# Fitting a nanobody to a greasy surface with a charged rim

How do you cover a patch of nonpolar side chains while satisfying the exposed backbone and charged residues around it? That was the problem posed by this site, built from helices and loops, on a Phyllobacterium pyruvate dehydrogenase E2 component (dihydrolipoamide acetyltransferase).

The target: MHQLGAIEMGEKAGAPVVFLHGFGGTAASWHPVQTTISEKHTTIAFDLPGHGASLDYSDAVTARHFAQAVIDDIGGRNIQKVHLVGHSMGGATAALIAAFAPEKVSSLTLLAPGGFGPDINGRLLQHYADAREYDDLKMALEGMFGWRHPVPEDMIRRDAELHRKPGQIERLDAILVRMMKDGLQGTIPKEFLEAFTMPVTVAWGRLDNVLPLYQSEGLPSSFAVHRFDGAGHMLIEEIPDEVISLILATVGAG

The starting nanobody: QVKLQESGGGLVQPGGSLRLSCASSVPISSFLPLGWYRQAPGKQRELVAGIMSGGATVYADSVKGRFTISRDDAKNTVFLQMNSLTTEDTAVYYCNAFDFDFFGSDQYWGQGTQVTVSS

Computed backbone of the complex, before any changes:
């Protein structure tokens, strides 16, 4: 069985909390959040296909394949149920897992998820994907942040190191080409979100320059929806304490 | 190459029942949502019932309690059981398969089957 790169923390009873990063991220993106959550829960942060330690996992470039890869890895660990936490692309992946295998999902926390509306800032994502040097990465990342937190210096350096890894930029480019058709992302018809019966929380930054805020509208009344003043797209880095609180509340309801 | 073929429509009296079937040329396990839509003369096409690959369902308010969507993955078929029919249910019913991927999506429609409810 093929395994994804992963960072595991905590050894607690109950369903693990699984973290799925966004485009260009890795399992390590979750570190400040995962550290706190792991005090109460077993946690697994995955490197999705084409990212980090999963760079050569497969040639897959679709969210369907990302969802299946996570389902397969969880199954190989003999884990029956998980709490899913997904950011951006990982949010789209987490929603697909909940749709494919709802019996495996105890709760769902979606942070600025992909697929909730057609608009996506492909130009900004392309600049990020192609950036090799500190200054180019800093500029691209600043476009993704709001006003709550400056881009962390270690994030810029980490992403620069990642982008210099042979093959990494090529995989990001391949994923980005697949993410969009005519400059728009794929969307789930919102009436099908009514079929989700597990607890669902959706969080959005009001200043999100990657996935516009309006995509948080028209969601089922059963979803807990939170919109944060001053925050942009990068909620993990911008508002980690609020993210932790939302995860714990959502996990507790499942 | 994906083909959806509806069957089971026809003329029925008010209060009657019909069972619609939609056969797929490819495994329905590969689709995320499957659904039945309907379009009455002079009206917009509307979702009647949907079923996710994991079995969770959604229904339009006008059909809740009367209609049941189900799937048989081994037969590559989705069904719509329609009970307690009224004249307001008269429409062409379309099978829909949504090959949803948040990075892109394709949608497939059958040709439709007529349901007519009249005394």
């Amino acid at each position: 069985m093929h395994q994804l790169g992963a960072i595991e923390m905590g050894e607690k009873a109950g369903a693990p909390v699984v973290f799925l990063h966004g485009f260009g991220g890795t399992a390590a993106s979750w570190h400040p959040v995962q550290t706190t959550i792991s005090e109460k829960h077993t946690t697994i942060a995955f490197d999705l296909p084409g990212h980090g330690a999963s760079l050569d996992y497969s040639d897959a470039v679709t969210a369907r394949h990302f969802a299946q890869a996570v389902i397969d890895d969880i199954g190989g660990r003999n884990i029956q149920k998980v709490h899913l936490v997904g950011h951006s692309m990982g949010g789209a992946t987490a929603a697909l897992i909940a749709a494919f295998a709802p019996e495996k999902v105890s709760s769902l926390t979606l942070l600025a998820p992909g697929g909730f509306g057609p608009d996506i800032n492909g130009r900004l994502l392309q600049h990020y994907a192609d950036a090799r040097e500190y200054d180019d990465l800093k500029m691209a990342l600043e476009g993704m942040f709001g006003w709550r937190h400056p881009v962390p210096e270690d994030m810029i350096r980490r992403d620069a190191e990642l982008h210099r890894k042979p093959g990494q930029i090529e995989r990001l480019d391949a994923i980005l080409v697949r993410m969009m058709k005519d400059g728009l992302q794929g969307t789930i018809p919102k009436e099908f979100l009514e079929a989700f019966t597990m607890p669902v929380t959706v969080a959005w930054g009001r200043l999100d320059n990657v996935l516009p805020l309006y995509q948080s509208e028209g969601l089922p009344s059963s979803f807990a929806v939170h919109r944060f003043d001053g925050a942009g797209h990068m909620l993990i880095e911008e508002i980690p304490d609020e993210v932790i609180s939302l995860i714990l509340a959502t996990v507790g309801a499942g | 190459q994906v083909k959806l073929q509806e069957s089971g429509g026809g003329l029925v009296q008010p209060g009657g029942s019909l069972r619609l079937s939609c056969a797929s040329s490819v495994p329905i396990s590969s689709f995320l949502p499957l659904g039945w839509y309907r379009q009455a003369p002079g009206k917009q096409r509307e979702l009647v019932a949907g079923i996710m690959s994991g079995g969770a369902t959604v229904y339009a308010d006008s059909v809740k309690g009367r209609f049941t969507i189900s799937r048989d993955d081994a037969k590559n078929t989705v069904f719509l059981q329609m009970n307690s029919l009224t004249t307001e249910d008269t429409a062409v019913y379309y099978c829909n398969a949504f090959d949803f991927d948040f990075f892109g999506s394709d949608q497939y429609w059958g040709q439709g089957t007529q349901v007519t409810v009249s005394s």

Every structure and binding change here was computed by a model, and none was measured. Numbering runs sequentially along each chain, without an antibody scheme. Each round made swaps in the best binder so far, the parent sequence.

## Round 1: S30D+P33A

In CDR1, S30 hydrogen-bonded through its backbone to target R64, and P33 rested on target F192. The variant's predicted affinity was higher than that of the parent sequence, so both swaps stayed. D30 and A33 preserved those contacts, while binder F100 gained target G115 and G186. A carboxylate near arginine may have helped.

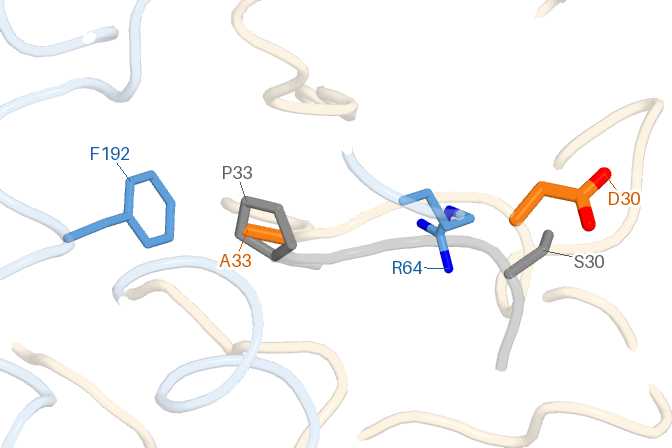
S30D+P33A with target R64 and F192, showing old side chains in gray, new ones in orange and target residues in blue. Only one of the repeated predictions is pictured each time, with dashes for its possible hydrogen bonds; the description keeps to bonds found in a majority of the models.

## Round 2: F31L+F98N

Binder F31 grazed target R64, and F98 in CDR3 lay against target I188 and P189. Introduced into this binder, the swaps had essentially no predicted effect and were dropped. L31 remained peripheral and N98 kept P189, suggesting that neither ring contributed much.

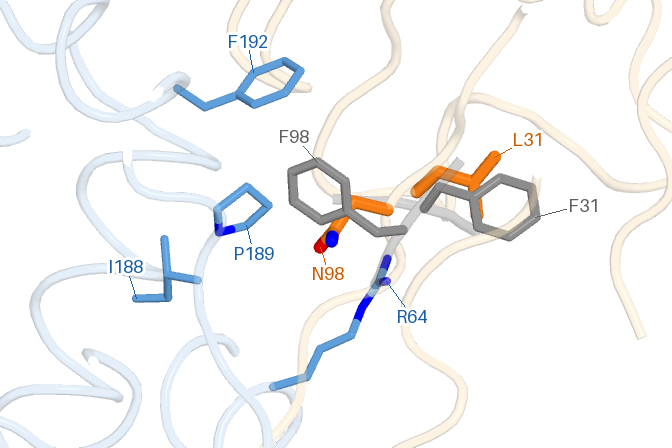
F31L+F98N with target R64, I188, P189 and F192.

## Round 3: V58A+S105V

V58 in CDR2 touched target F192, while S105 in CDR3 hydrogen-bonded to the backbone of target T187. The predicted effect on binding was a large reduction, and the parent sequence stood. The variant could not be placed reliably. Valine lacks serine's hydroxyl and alanine covers less surface, so either loss could have mattered.

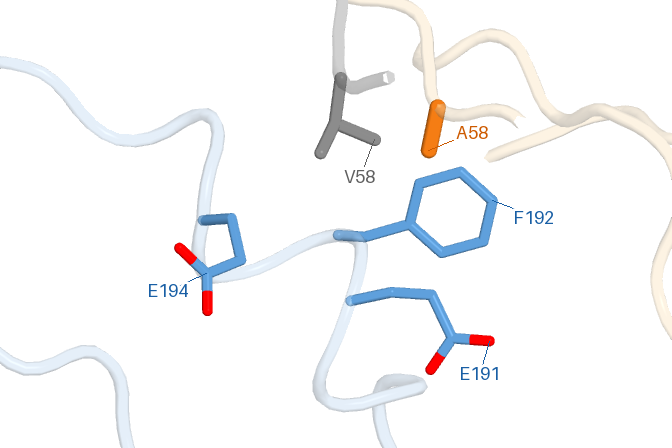
V58A with target E191, F192 and E194.

## Round 4: L32E+F100Q

Binder L32 touched target L96 and F100. The binder's own F100 nestled among target A92, L96, G115 and G186 through I188. Predicted affinity was far lower, and the pair was discarded. No dependable binding mode emerged, plausibly because burying polar groups in this greasy patch cost them their water.

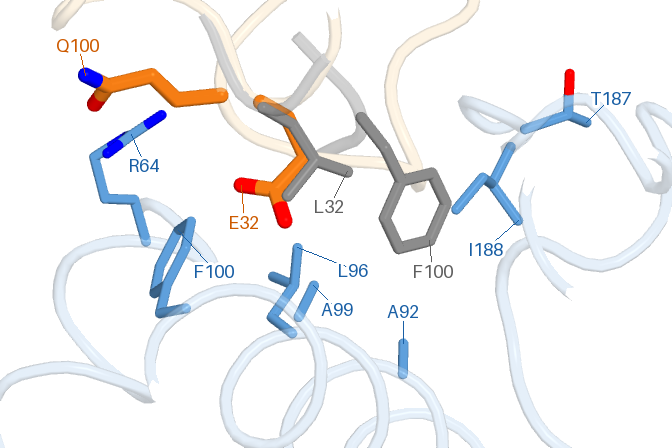
L32E+F100Q laid onto the parent's pose, with target A92, L96, F100 and I188.

## Round 5: A56S+G104D

A56 in CDR2 sat on target A195, and G104 in CDR3 brushed target R178 and G186. Together the swaps improved predicted binding and were kept. S56 held the same contact, while D104 also skimmed target K181. Attraction to the basic rim was possible, though no salt bridge appeared.

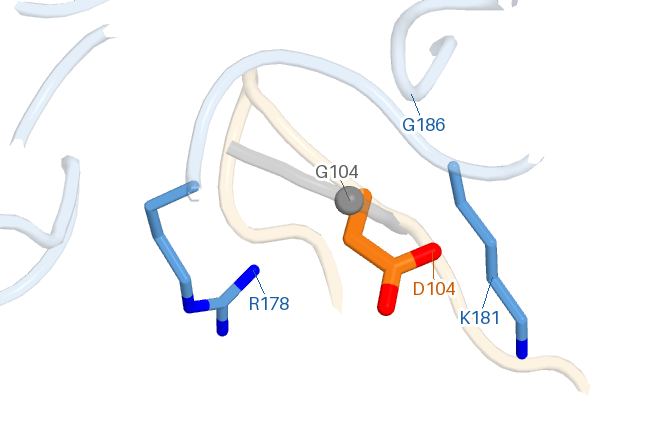
G104D with target R178, K181 and G186.

## Round 6: G35F+D101Y

G35 in CDR1 scarcely reached target F192. D101 in CDR3 touched target T62 and A63, hydrogen-bonding to the latter's backbone. The computed effect was a large reduction in binding, so neither swap survived. The pose became uncertain, perhaps because one or both rings lacked room.

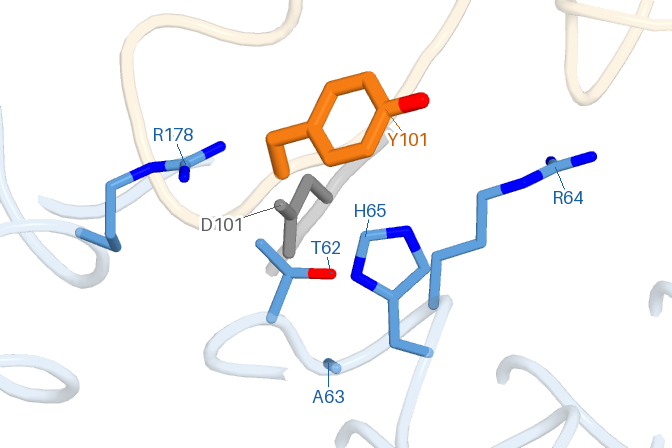
D101Y with target T62, A63, R64 and R178.

## Round 7: M52L+S53G

In CDR2, M52 contacted target A99 and F192, and S53 met target F100. Predicted affinity was higher, and this became the parent sequence. L52 extended its contacts to target A195 and F196, while G53 made only glancing contact. Branched leucine probably fitted this nonpolar helical surface better, though glycine may have contributed.

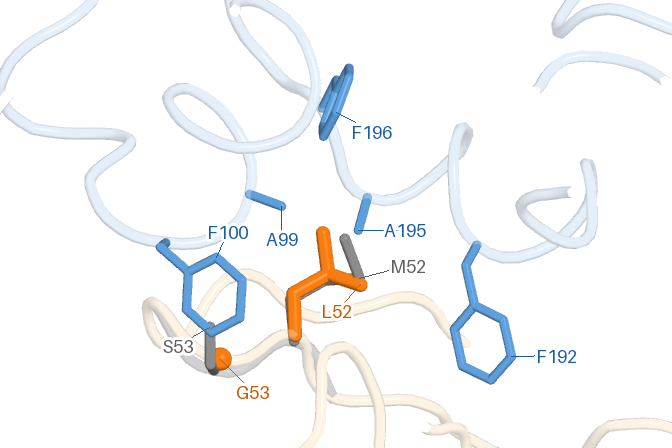
M52L+S53G with target A99, F100, F192, A195 and F196.

## Round 8: F98Q+D101G

Binder F98 covered target I188 and P189. Binder D101 hydrogen-bonded to target T62 and the A63 and R64 backbone, and formed a salt bridge with target R178. The swaps left modelled binding about unchanged and were set aside. Q98 only brushed the target, and G101 had no lasting contact. Perhaps aspartate's bonds had barely repaid the cost of shedding water.

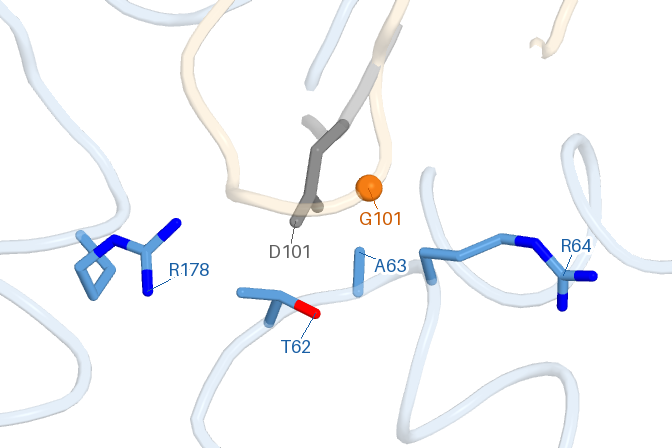
D101G with target T62, A63, R64 and R178.

## Round 9: G54M+F102T

G54 in CDR2 and F102 in CDR3 made backbone-to-backbone hydrogen bonds with target A99 and G186, respectively. The ring also touched target A63, A92, G114, M179 and Q185. The predicted effect was a steep reduction in binding, and the pair was dropped. M54 met target F100, T102 lost steady contact, and both hydrogen bonds vanished, a likely source of the penalty.

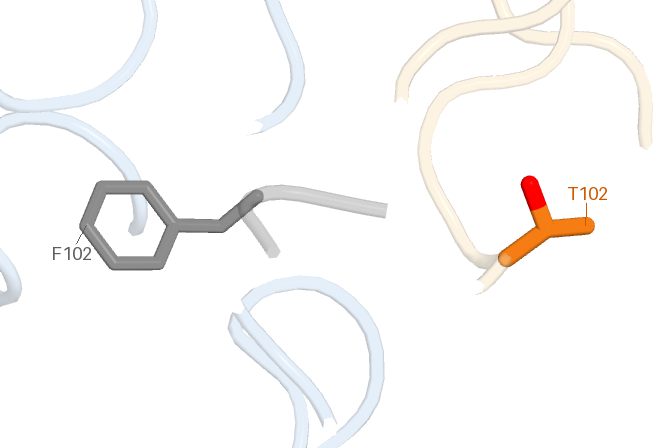
F102T, with the parent binder laid onto the variant's pose.

## Round 10: S56N+F98R

Binder S56 touched target A195, and binder F98 still covered target I188 and P189. Predicted affinity was similar, so the parent sequence stayed. N56 reached target P102 and hydrogen-bonded to the A195 backbone, while R98 kept only P189. Both binder positions appeared tolerant, although opposing effects could have cancelled.

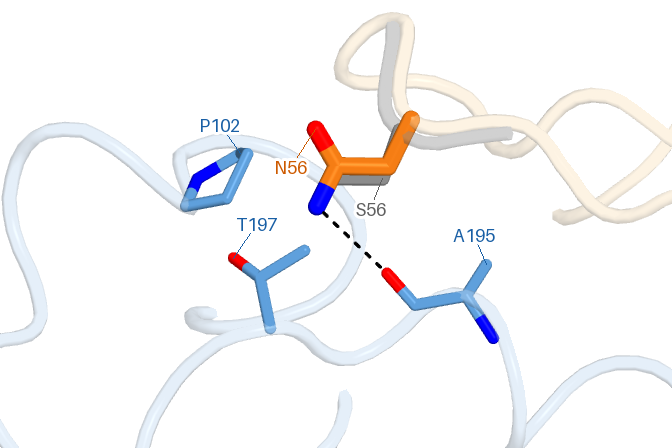
S56N with target P102, A195 and T197.

## Round 11: L52V+F102Q

Binder L52 spanned target A99, F192, A195 and F196, while binder F102 lay among target A63, A92 and M179. The swaps impaired predicted binding and were rejected. V52 lost A195 and F196, and Q102 traded its bond to target G186 for bonds to the T62 and A63 backbone. Valine's shorter reach was one plausible cause.

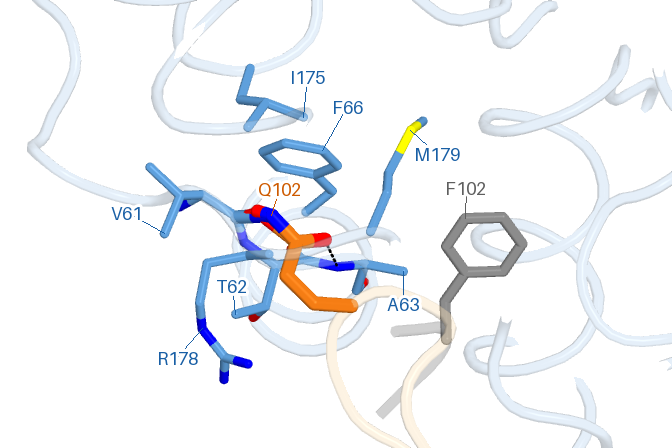
F102Q with target T62, A63, F66 and M179.

## Round 12: G54S+D101S

Binder G54 bonded to the backbone of target A99, and binder D101 engaged target T62 through R64, plus R178. The expected effect on binding was a large reduction, and neither swap was kept. S54 still bonded to A99 and now touched target P102, binder S56 lost target A195, and S101 barely engaged. Since removing the aspartate had been tolerated earlier, suspicion fell on G54S.

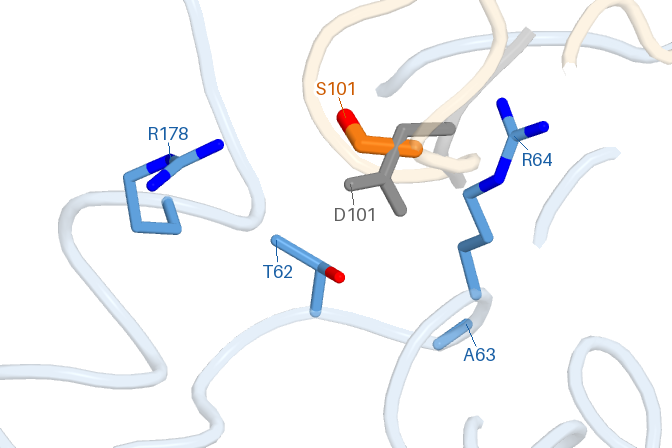
D101S with target T62, A63, R64 and R178.

## Round 13: G54W+S105Y

Binder G54 held its bond to target A99, while binder S105 leaned on target G186. Predicted affinity was far lower, leaving the parent sequence in place. No trustworthy pose was found. Large rings may not have fitted where the binder ran so close to the target backbone.

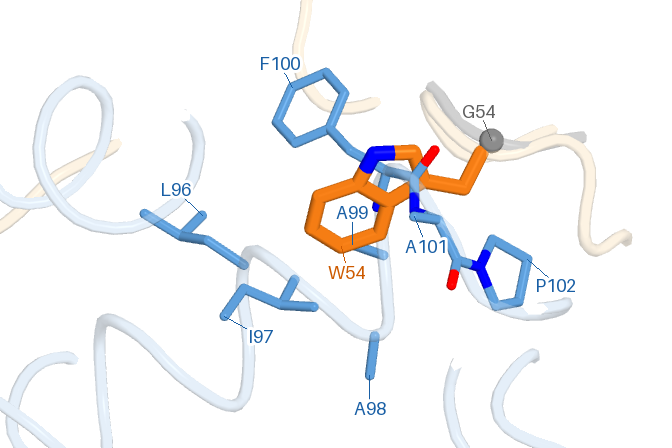
G54W laid onto the parent's pose, with target L96 through P102.

## Round 14: V58T+F98N

Binder V58 lay against target E194 and A195, and binder F98 against target I188 and P189. These swaps improved predicted binding and were carried forward. T58 retained its contacts, N98 kept P189, and framework Y37 gained target F192. F98N had appeared in a neutral pair, so threonine, valine-sized but more polar beside a glutamate, may have mattered, though the background had also changed.

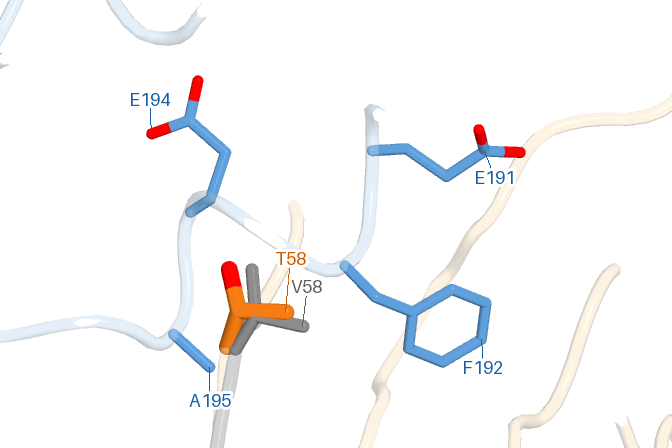
V58T with target E191, F192, E194 and A195.

## Round 15: G54S+D104N

Binder G54 again bonded to target A99, and binder D104 skimmed target R178, K181 and G186. The modelled effect was a large reduction in binding, and the pair was dropped. S54 kept the bond and added target F100 and P102, while N104 stayed peripheral. Binder S56 again lost target A195, hinting that serine displaced CDR2, although the lost charge could also have counted.

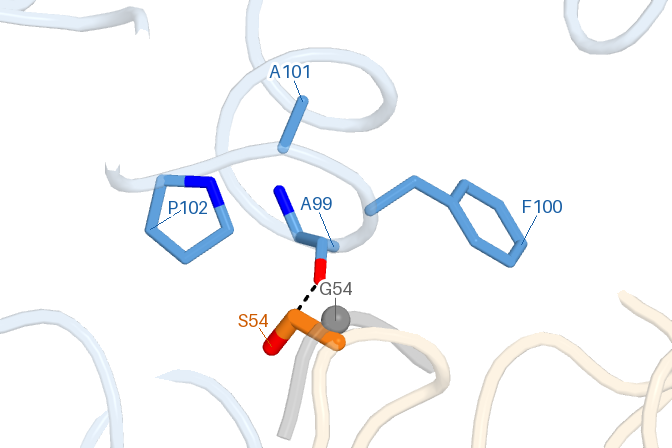
G54S with target A99 through P102.

## Round 16: D104T+D106E

In CDR3, D104 hovered near target R178 and K181, and D106 had no stable partner. Predicted affinity was similar, so the parent sequence remained. T104 touched only lightly, and E106 formed a salt bridge with target K181. Such pairs often earn little when exposed to water.

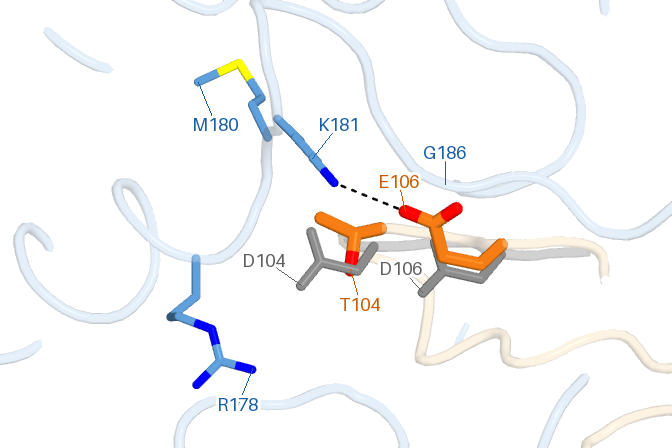
D104T+D106E with target R178, M180, K181 and G186.

## Round 17: F102G+D104T

Binder F102 now contacted target T62, A63, F66, M89 and A92, while binder D104 still skimmed the basic rim. Introduced together, the swaps improved predicted binding and were kept. G102 made little contact, but T104 met target M180, binder F103 gained target V61, and the binder's D101 backbone bonded to those of target A63 and R64. Glycine's flexibility may have let CDR3 settle, outweighing the lost ring and some lost CDR1 contact.

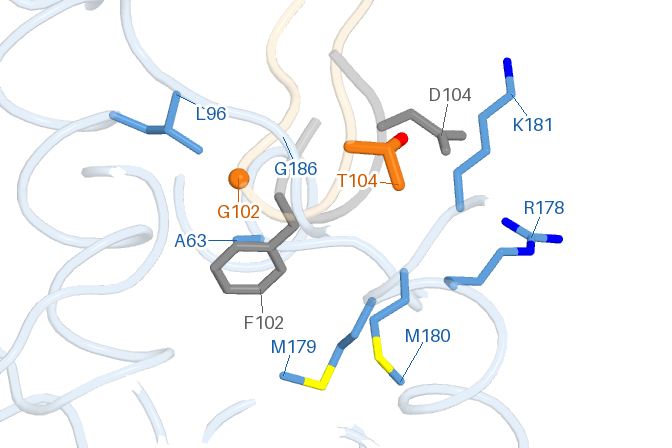
F102G+D104T with target A63, L96, M180 and G186.

## What the predictions favor

That last variant was the best overall, with predicted binding far better than at the start. It carried S30D+P33A+M52L+S53G+A56S+V58T+F98N+F102G+G104T.

Its sequence: QVKLQESGGGLVQPGGSLRLSCASSVPISDFLALGWYRQAPGKQRELVAGILGGGSTTYADSVKGRFTISRDDAKNTVFLQMNSLTTEDTAVYYCNANDFDGFTSDQYWGQGTQVTVSS

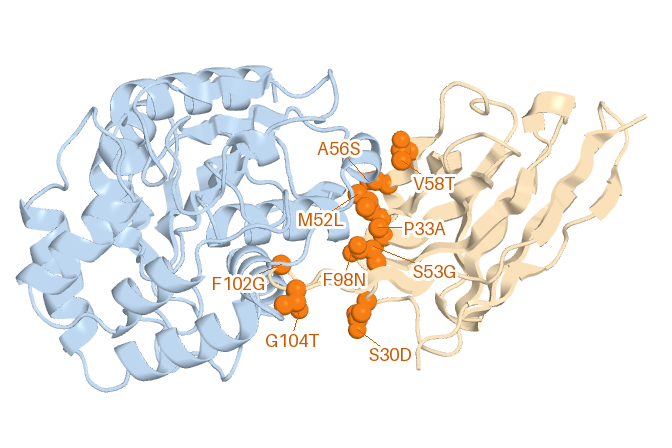
The whole final complex, with the target in pale blue, the binder in pale orange and side chains that differ from the start as orange spheres.

The predictions favor a nonpolar core: binder L52 against target A99, F192, A195 and F196, binder L32 and F100 around target I188, and binder F103, never swapped, against target F66, M89 and M179. Around it they favor small polar side chains at binder positions 56, 58, 104 and 105, with D30 and D106 facing target R64 and K181. Backbone hydrogen bonds from binder G54, D101 and F103 complete the fit. Binder position 98 needs no ring, and 102 can be glycine, at least alongside T104.

Because the swaps came in pairs, the warnings are inferences. The predictions argue against polar replacements at binder 32 and 100, shortening 52 or 58, aromatic bulk at 35 or 101, and losing the serine at 105. Most consistently, they favor keeping glycine at binder position 54.